Mutations in a minibinder against a Lactobacillaceae HMA domain-containing protein

The target was an HMA domain-containing protein from Lactobacillaceae, or possibly one domain of it: MLYVNTALMQDKIIDLLTNFDDANLTFKYVDKQGIKLRFETNATDLEAAAKKVKAAIKAQSWGSVLYFQVGVE

The starting design was an 87-residue minibinder: SIEEREREVVAEIRGYFREIAGYLKIAAKDPGDKEGLRKAKAVLKRFDDRLFELLQLPFSASFLIYLLAVGLRVDDMIDAVEDKLAQ

Structure prediction before any mutation:
Amino acid sequence: MLYVNTALMQDKIIDLLTNFDDANLTFKYVDKQGIKLRFETNATDLEAAAKKVKAAIKAQSWGSVLYFQVGVE
Amino acid sequence: SIEEREREVVAEIRGYFREIAGYLKIAAKDPGDKEGLRKAKAVLKRFDDRLFELLQLPFSASFLIYLLAVGLRVDDMIDAVEDKLAQ
Repeated sequence: MLYVNTALMQDKIIDLLTNFDDANLTFKYVDKQGIKLRFETNATDLEAAAKKVKAAIKAQSWGSVLYFQVGVE
Repeated sequence: SIEEREREVVAEIRGYFREIAGYLKIAAKDPGDKEGLRKAKAVLKRFDDRLFELLQLPFSASFLIYLLAVGLRVDDMIDAVEDKLAQ
């Protein structure tokens, strides 16, 4: 399970990950627990996937100034 | 009160920055010795986790905006420290 902690831009992050277009990685939004968004993924290396997700969010115009955390649980 | 809680959090935040600054000063004195950078990174990571805990609390809107700004600064500092550790 991969998670994203963020107070802002939650819908944009869900859309980005649901439509993720990199290295055969897929994500499925599971639920939201306060500011934590939880996703299932086909990734075998969850830490590498988390790094790719962080980079993808930061690459967005709205993500470069966003305070967020991507982690594995 | 919420204002007293907010003041206590500001003091906590200042404490984190003071500790980080101390380790960065140590690292600057001996660039070949990475221990100060590793310790600064450890404090920055704890600070980051604490900020996400605080963002879930029912603080005022203006205070939550302040916490987000602090978080962005902490993230920038983590990136800078990680870059130096990779050199």

All structures and outcomes came from computing and comparing predicted complexes, and none was measured.

The first trial, F52I+L55K+L72S, was predicted to come out far behind the incumbent (the best design so far, here the starting one). Binder Phe52 and Leu55 on helix 2 and Leu72 on helix 3 had all rested against target Tyr67, with Phe52 also reaching target Asn5, Phe68 and Gln69. The variant could not be placed reliably, perhaps because charged and polar groups had disrupted the nonpolar surface around the tyrosine.

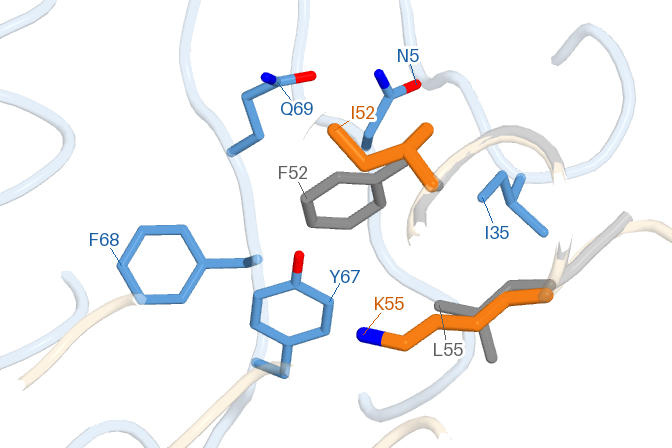
F52I+L55K are overlaid on the earlier pose near target Asn5, Tyr67 and Phe68, with old side chains gray, new ones orange and target residues blue. Each close-up shows one of several predicted models, with close polar atoms joined by dashes; the text counts only contacts that most of the models share.

The L55F variant was predicted to associate far less readily than the incumbent. The ring still lay against target Tyr67, while binder Asp48 gained a hydrogen bond to target Gln69 and binder Asp75 gained salt bridges to target Lys54 and Lys58. These contacts did not explain the loss.

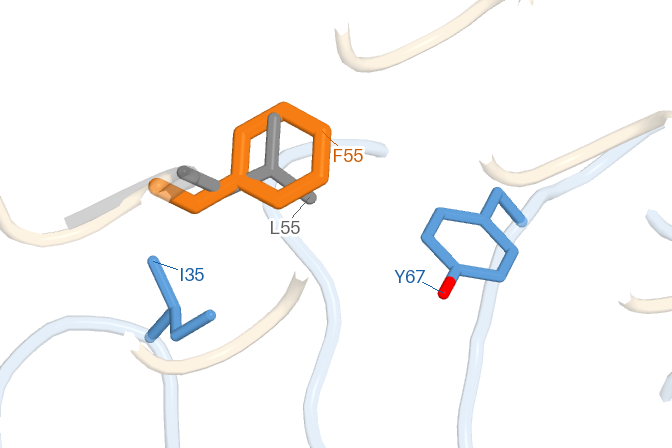
L55F is shown beside target Ile35 and Tyr67.

After L51Y+F52Y+D79E, the binder showed a large loss in predicted affinity. Binder Leu51 and Phe52 had both met target Tyr67, whereas binder Asp79 had only grazed target Lys58. No dependable complex emerged. Adjacent tyrosines may have crowded helix 2 against the target, but no mutation could be blamed individually.

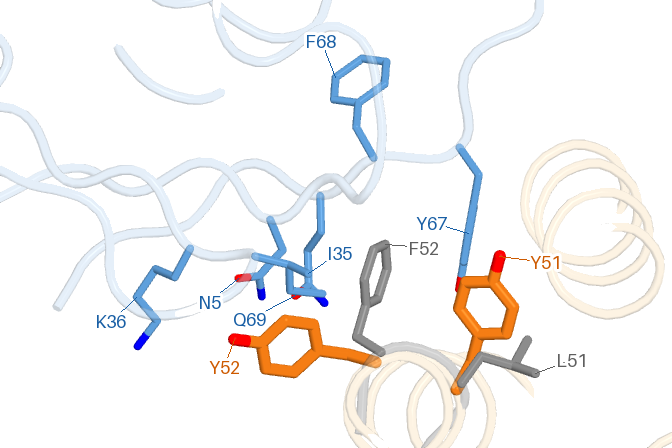
L51Y+F52Y are overlaid on the earlier pose near target Asn5, Ile35 and Tyr67.

If tested, F52V+L72Y+D75W would be expected to fall far behind the incumbent. It shrank the broadly contacting binder Phe52 and put bulky rings at binder positions 72 and 75, both of which had touched target Tyr67. The binding mode became uncertain, possibly because the surface no longer matched the target's shape.

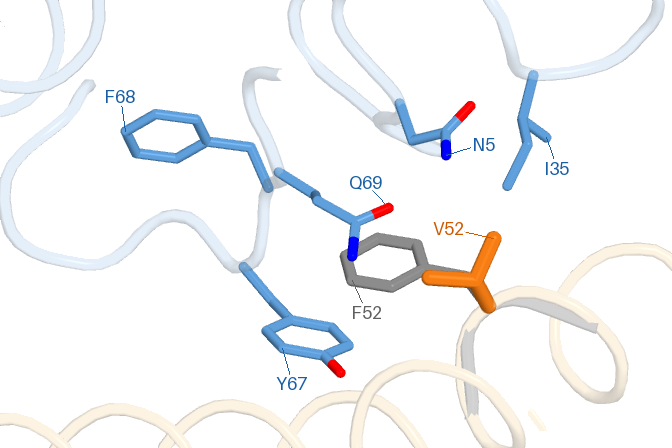
F52V is overlaid on the earlier pose beside target Tyr67, Phe68 and Gln69.

The D49T+L68A+L72F variant was modelled as associating much less readily than the incumbent. Binder Asp49 had hydrogen-bonded to target Gln69, and binder Leu68 had lain against target Leu8 and Tyr67. Threonine and alanine may have been unable to maintain these contacts, although the structure was too uncertain to tell.

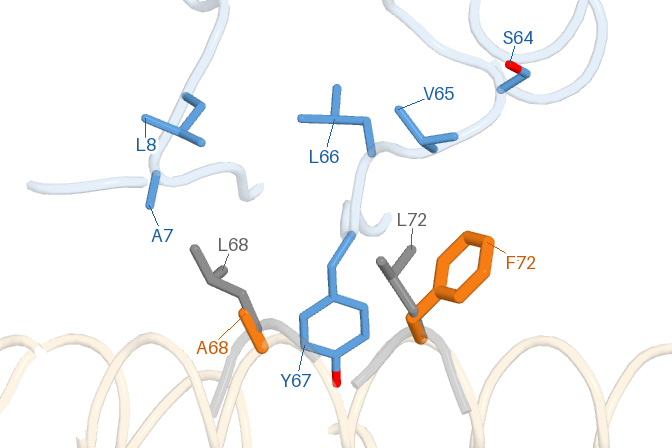
L68A+L72F are shown near target Leu8, Val65, Leu66 and Tyr67.

After D48M+L72I+D75A, computed affinity dropped far below the incumbent's. Binder Asp48, on helix 2, had held target Tyr67 through packing and hydrogen bonding, partly involving backbone, and binder Leu72 and Asp75 had flanked the same residue. No convincing arrangement remained, plausibly in part because methionine lacks the carboxylate of Asp48.

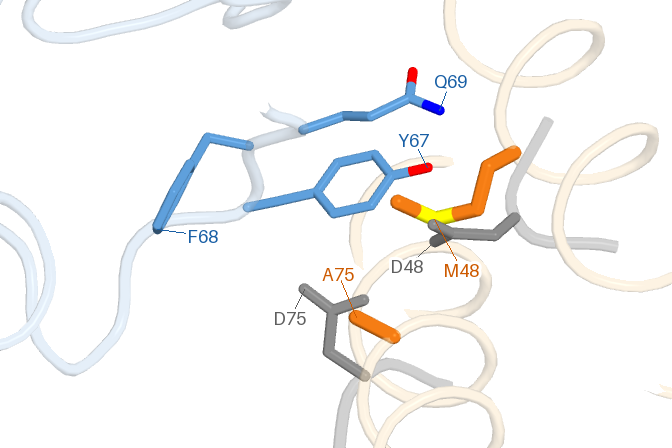
D48M+D75A are shown with target Tyr67, Phe68 and Gln69.

Tested alone, L72A would be expected to trail the incumbent by a wide margin. The binder's leucine had pressed against target Tyr67, which alanine scarcely reached. This single mutation suggested that position 72 needed enough nonpolar bulk to span the gap between helix 3 and the target loop.

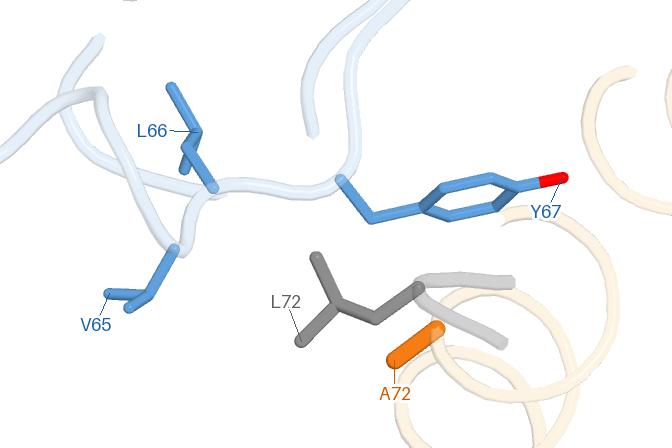
L72A is shown facing target Val65, Leu66 and Tyr67.

The E35P variant was predicted to associate about as readily as the incumbent and was not kept. Neither residue at this position on binder helix 2 made lasting contact with the target. Proline often disrupts helices, but it appeared to be tolerated here.

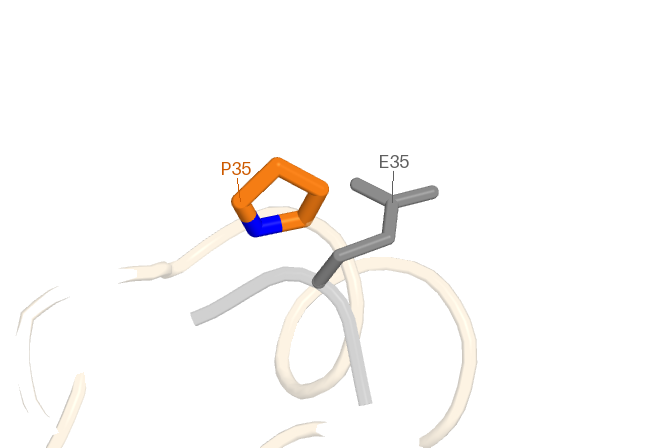
E35P is shown with no target residue close enough to draw.

After L55Q+L72K+D79A, the binder suffered a large predicted loss in affinity. Binder Leu55 and Leu72, both against target Tyr67, became polar or charged, and binder Asp79 lost its charge near target Lys58. The complex was poorly defined, consistent with the tyrosine preferring nonpolar neighbours at the leucine positions.

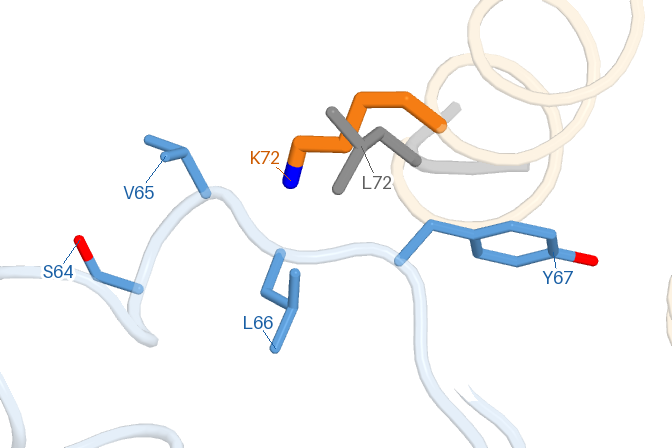
L72K is shown near target Val65, Leu66 and Tyr67.

In a test, L51I+F52N+D79M would be expected to finish far behind the incumbent. Beside target Tyr67, it changed the branching of binder Leu51 and replaced the ring of binder Phe52 with a small amide; it also removed the acid near target Lys58. Lost nonpolar contact was a possible cause, but there was no reliable structure to confirm it.

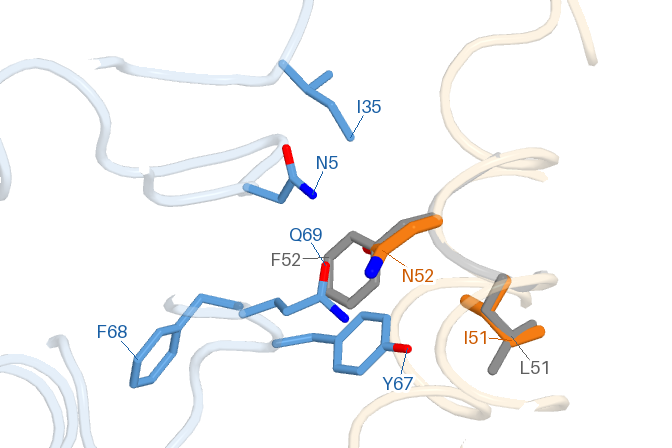
L51I+F52N are overlaid on the earlier pose near target Asn5, Tyr67 and Phe68.

The I2V+F52M+Q56E variant was predicted to associate more readily than the incumbent and replaced it. Binder Met52 retained the phenylalanine's contacts with target Asn5, Tyr67, Phe68 and Gln69 and added Ile35. Binder Glu56 lay against target Ile35 as glutamine had, Val2 on binder helix 1 made no steady contact, and binder Asp48 gained a hydrogen bond to target Gln69. Flexible methionine may have followed the surface better than a rigid ring, but its contribution was not isolated.

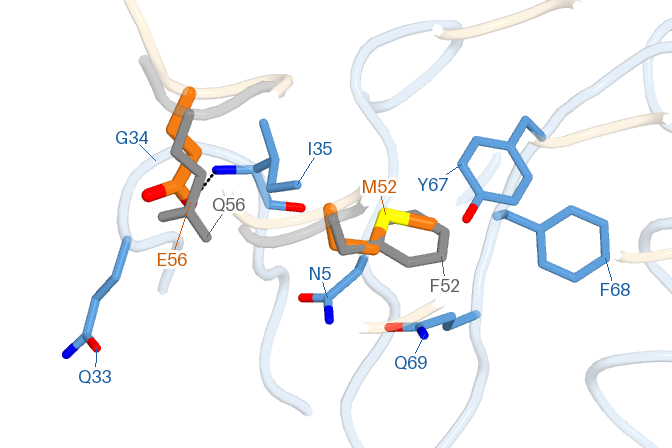
F52M+Q56E are shown with target Asn5, Ile35, Tyr67 and Gln69.

After M52Y+L55W+E56R, modelled affinity fell far below that of the new incumbent. The replaced binder residues had together covered a patch that included target Ile35 and Tyr67. The variant found no well-defined position, perhaps because the larger side chains overfilled this face of helix 2.

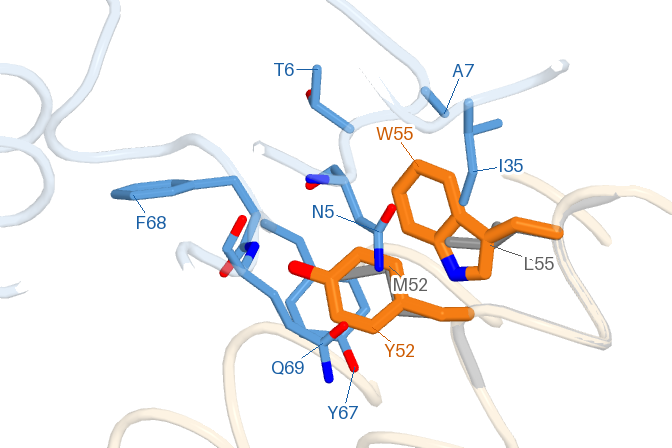
M52Y+L55W are overlaid on the earlier pose near target Asn5, Ile35 and Tyr67.

If tested, R5E would be expected to come out level with the incumbent, which was retained. Binder position 5, on helix 1, had no persistent target contact with either charge, which probably explained the indifference.

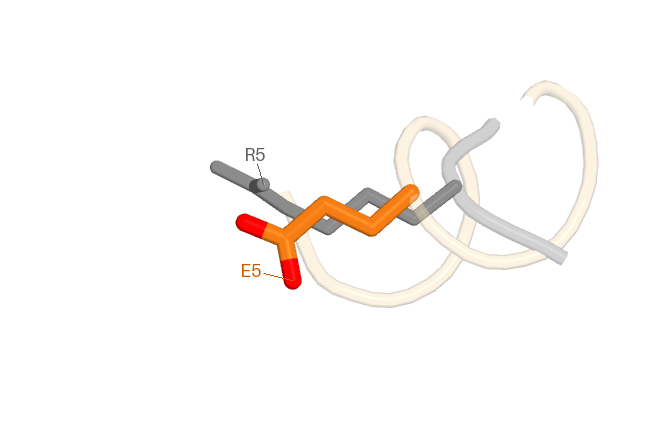
R5E is shown with no target residue in drawing range.

The M52H variant was computed to associate far less readily than the incumbent. Binder Met52 had fitted among target Asn5, Ile35, Tyr67, Phe68 and Gln69, and histidine alone was enough to leave the complex unresolved. Since phenylalanine had been accommodated in the starting design, polarity seemed a likelier cause than the mere presence of a ring.

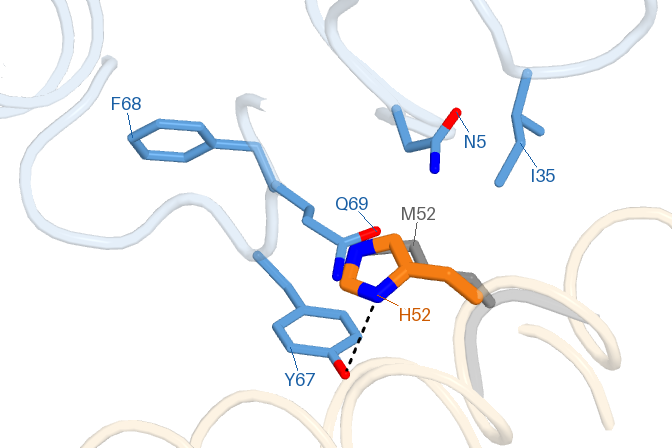
M52H is shown among target Asn5, Ile35, Tyr67, Phe68 and Gln69.

After D75S, the binder showed a gain in predicted affinity, and this variant became the incumbent. Binder Asp75 had leaned on target Tyr67, whereas serine only brushed target Tyr67 and Lys58. One turn along helix 3, binder Asp79 now formed salt bridges with target Lys54 and Lys58. A small neutral residue may have removed an awkward charge beside the tyrosine and let Asp79 engage the target helix.

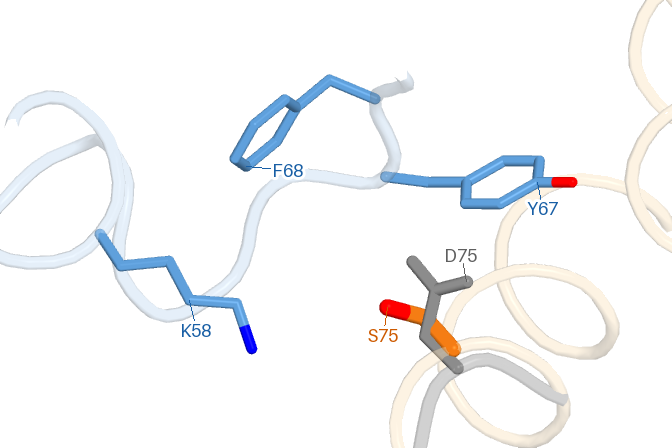
D75S is shown near target Lys58, Tyr67 and Phe68.

If tested, L72F would be expected to run about even with the incumbent, and it was not adopted. Binder Leu72 had by now been in contact with target Val65, Leu66 and Tyr67. Phenylalanine kept Val65 and Leu66 but gave up Tyr67, while binder Leu68 picked up target Leu8. These changes may have offset each other.

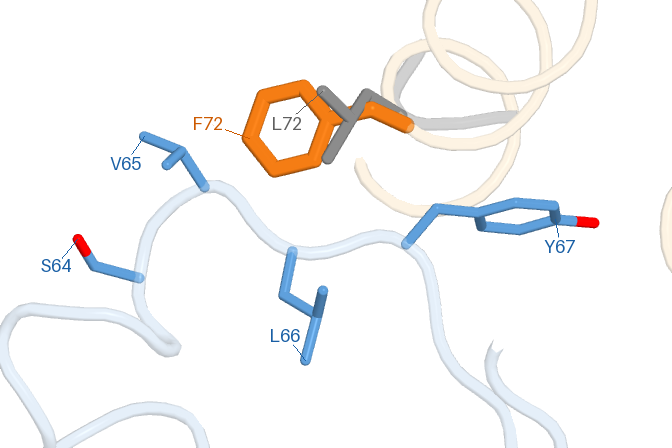
L72F is shown beside target Ser64, Val65, Leu66 and Tyr67.

The D48F+G71M+L72F variant was predicted to associate much less readily than the incumbent. It removed the binder Asp48 side chain from target Tyr67 and Gln69 and added bulk at binder Gly71, which had lightly touched the tyrosine. No trustworthy placement resulted. Because L72F alone had been tolerated, suspicion fell on the other mutations or on the combination.

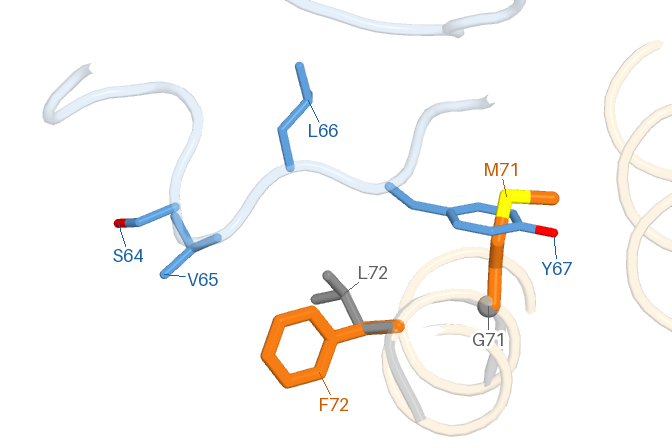
G71M+L72F are overlaid on the earlier pose near target Val65, Leu66 and Tyr67.

After D48E, the binder showed a large loss in computed affinity relative to the incumbent. Glutamate preserved the charge of binder Asp48 and added only a methylene group, yet the binder could no longer be positioned with confidence. The hydrogen bonds to target Tyr67 and Gln69 therefore appeared to depend on the shorter reach of aspartate.

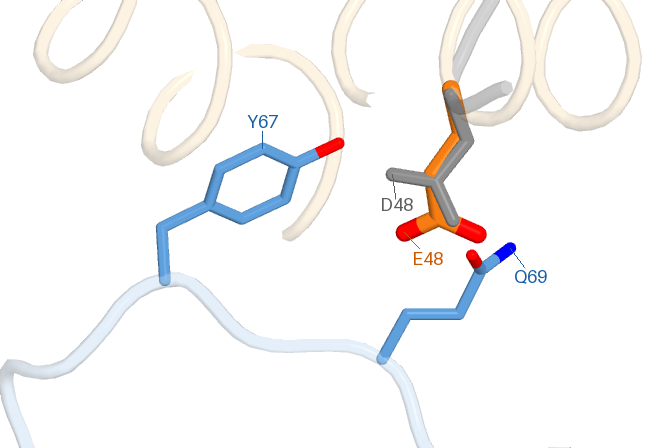
D48E is shown with target Tyr67 and Gln69.

The best design overall carried I2V+F52M+Q56E+D75S and was predicted to bind far better than the starting design. In its confidently modelled interface, binder Glu56 also hydrogen-bonded to the backbone of target Ile35. Its sequence was: SVEEREREVVAEIRGYFREIAGYLKIAAKDPGDKEGLRKAKAVLKRFDDRLMELLELPFSASFLIYLLAVGLRVSDMIDAVEDKLAQ

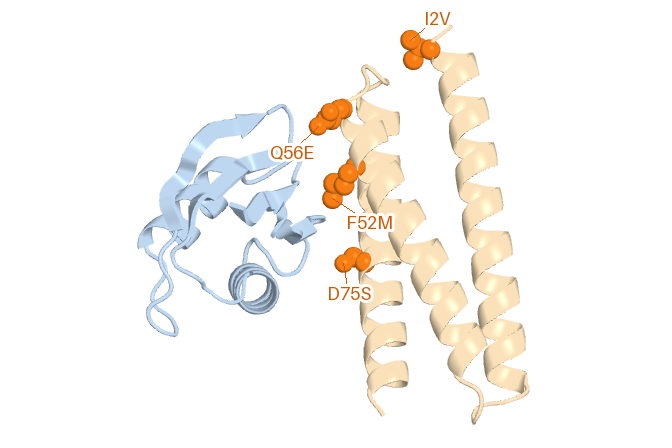
The whole final complex is shown with the target pale blue, the binder pale orange and the side chains of I2V+F52M+Q56E+D75S as orange spheres.

Taken together, the predictions favored a binder that surrounded the target's loop residue Tyr67 with helices 2 and 3. Aspartate at binder position 48 supplied hydrogen bonds to target Tyr67 and Gln69, supported at Gln69 by binder Asp49, while leucines at binder positions 51, 55, 68 and 72 formed the nonpolar surround. Position 72 called for a sizeable hydrophobic side chain, with phenylalanine serving about as well as leucine. Position 52 also suited a large nonpolar residue, and the best design paired methionine there with Glu56 against target Ile35. Serine was preferred to aspartate at binder position 75, with binder Asp79 meeting target Lys54 and Lys58.

The clearest things to avoid, by these predictions, were glutamate at binder position 48, histidine at 52, phenylalanine at 55 and alanine at 72. Combinations that placed several bulky or polar side chains around target Tyr67 were also disfavored, while single changes at the noncontacting binder positions 5 and 35 made little difference.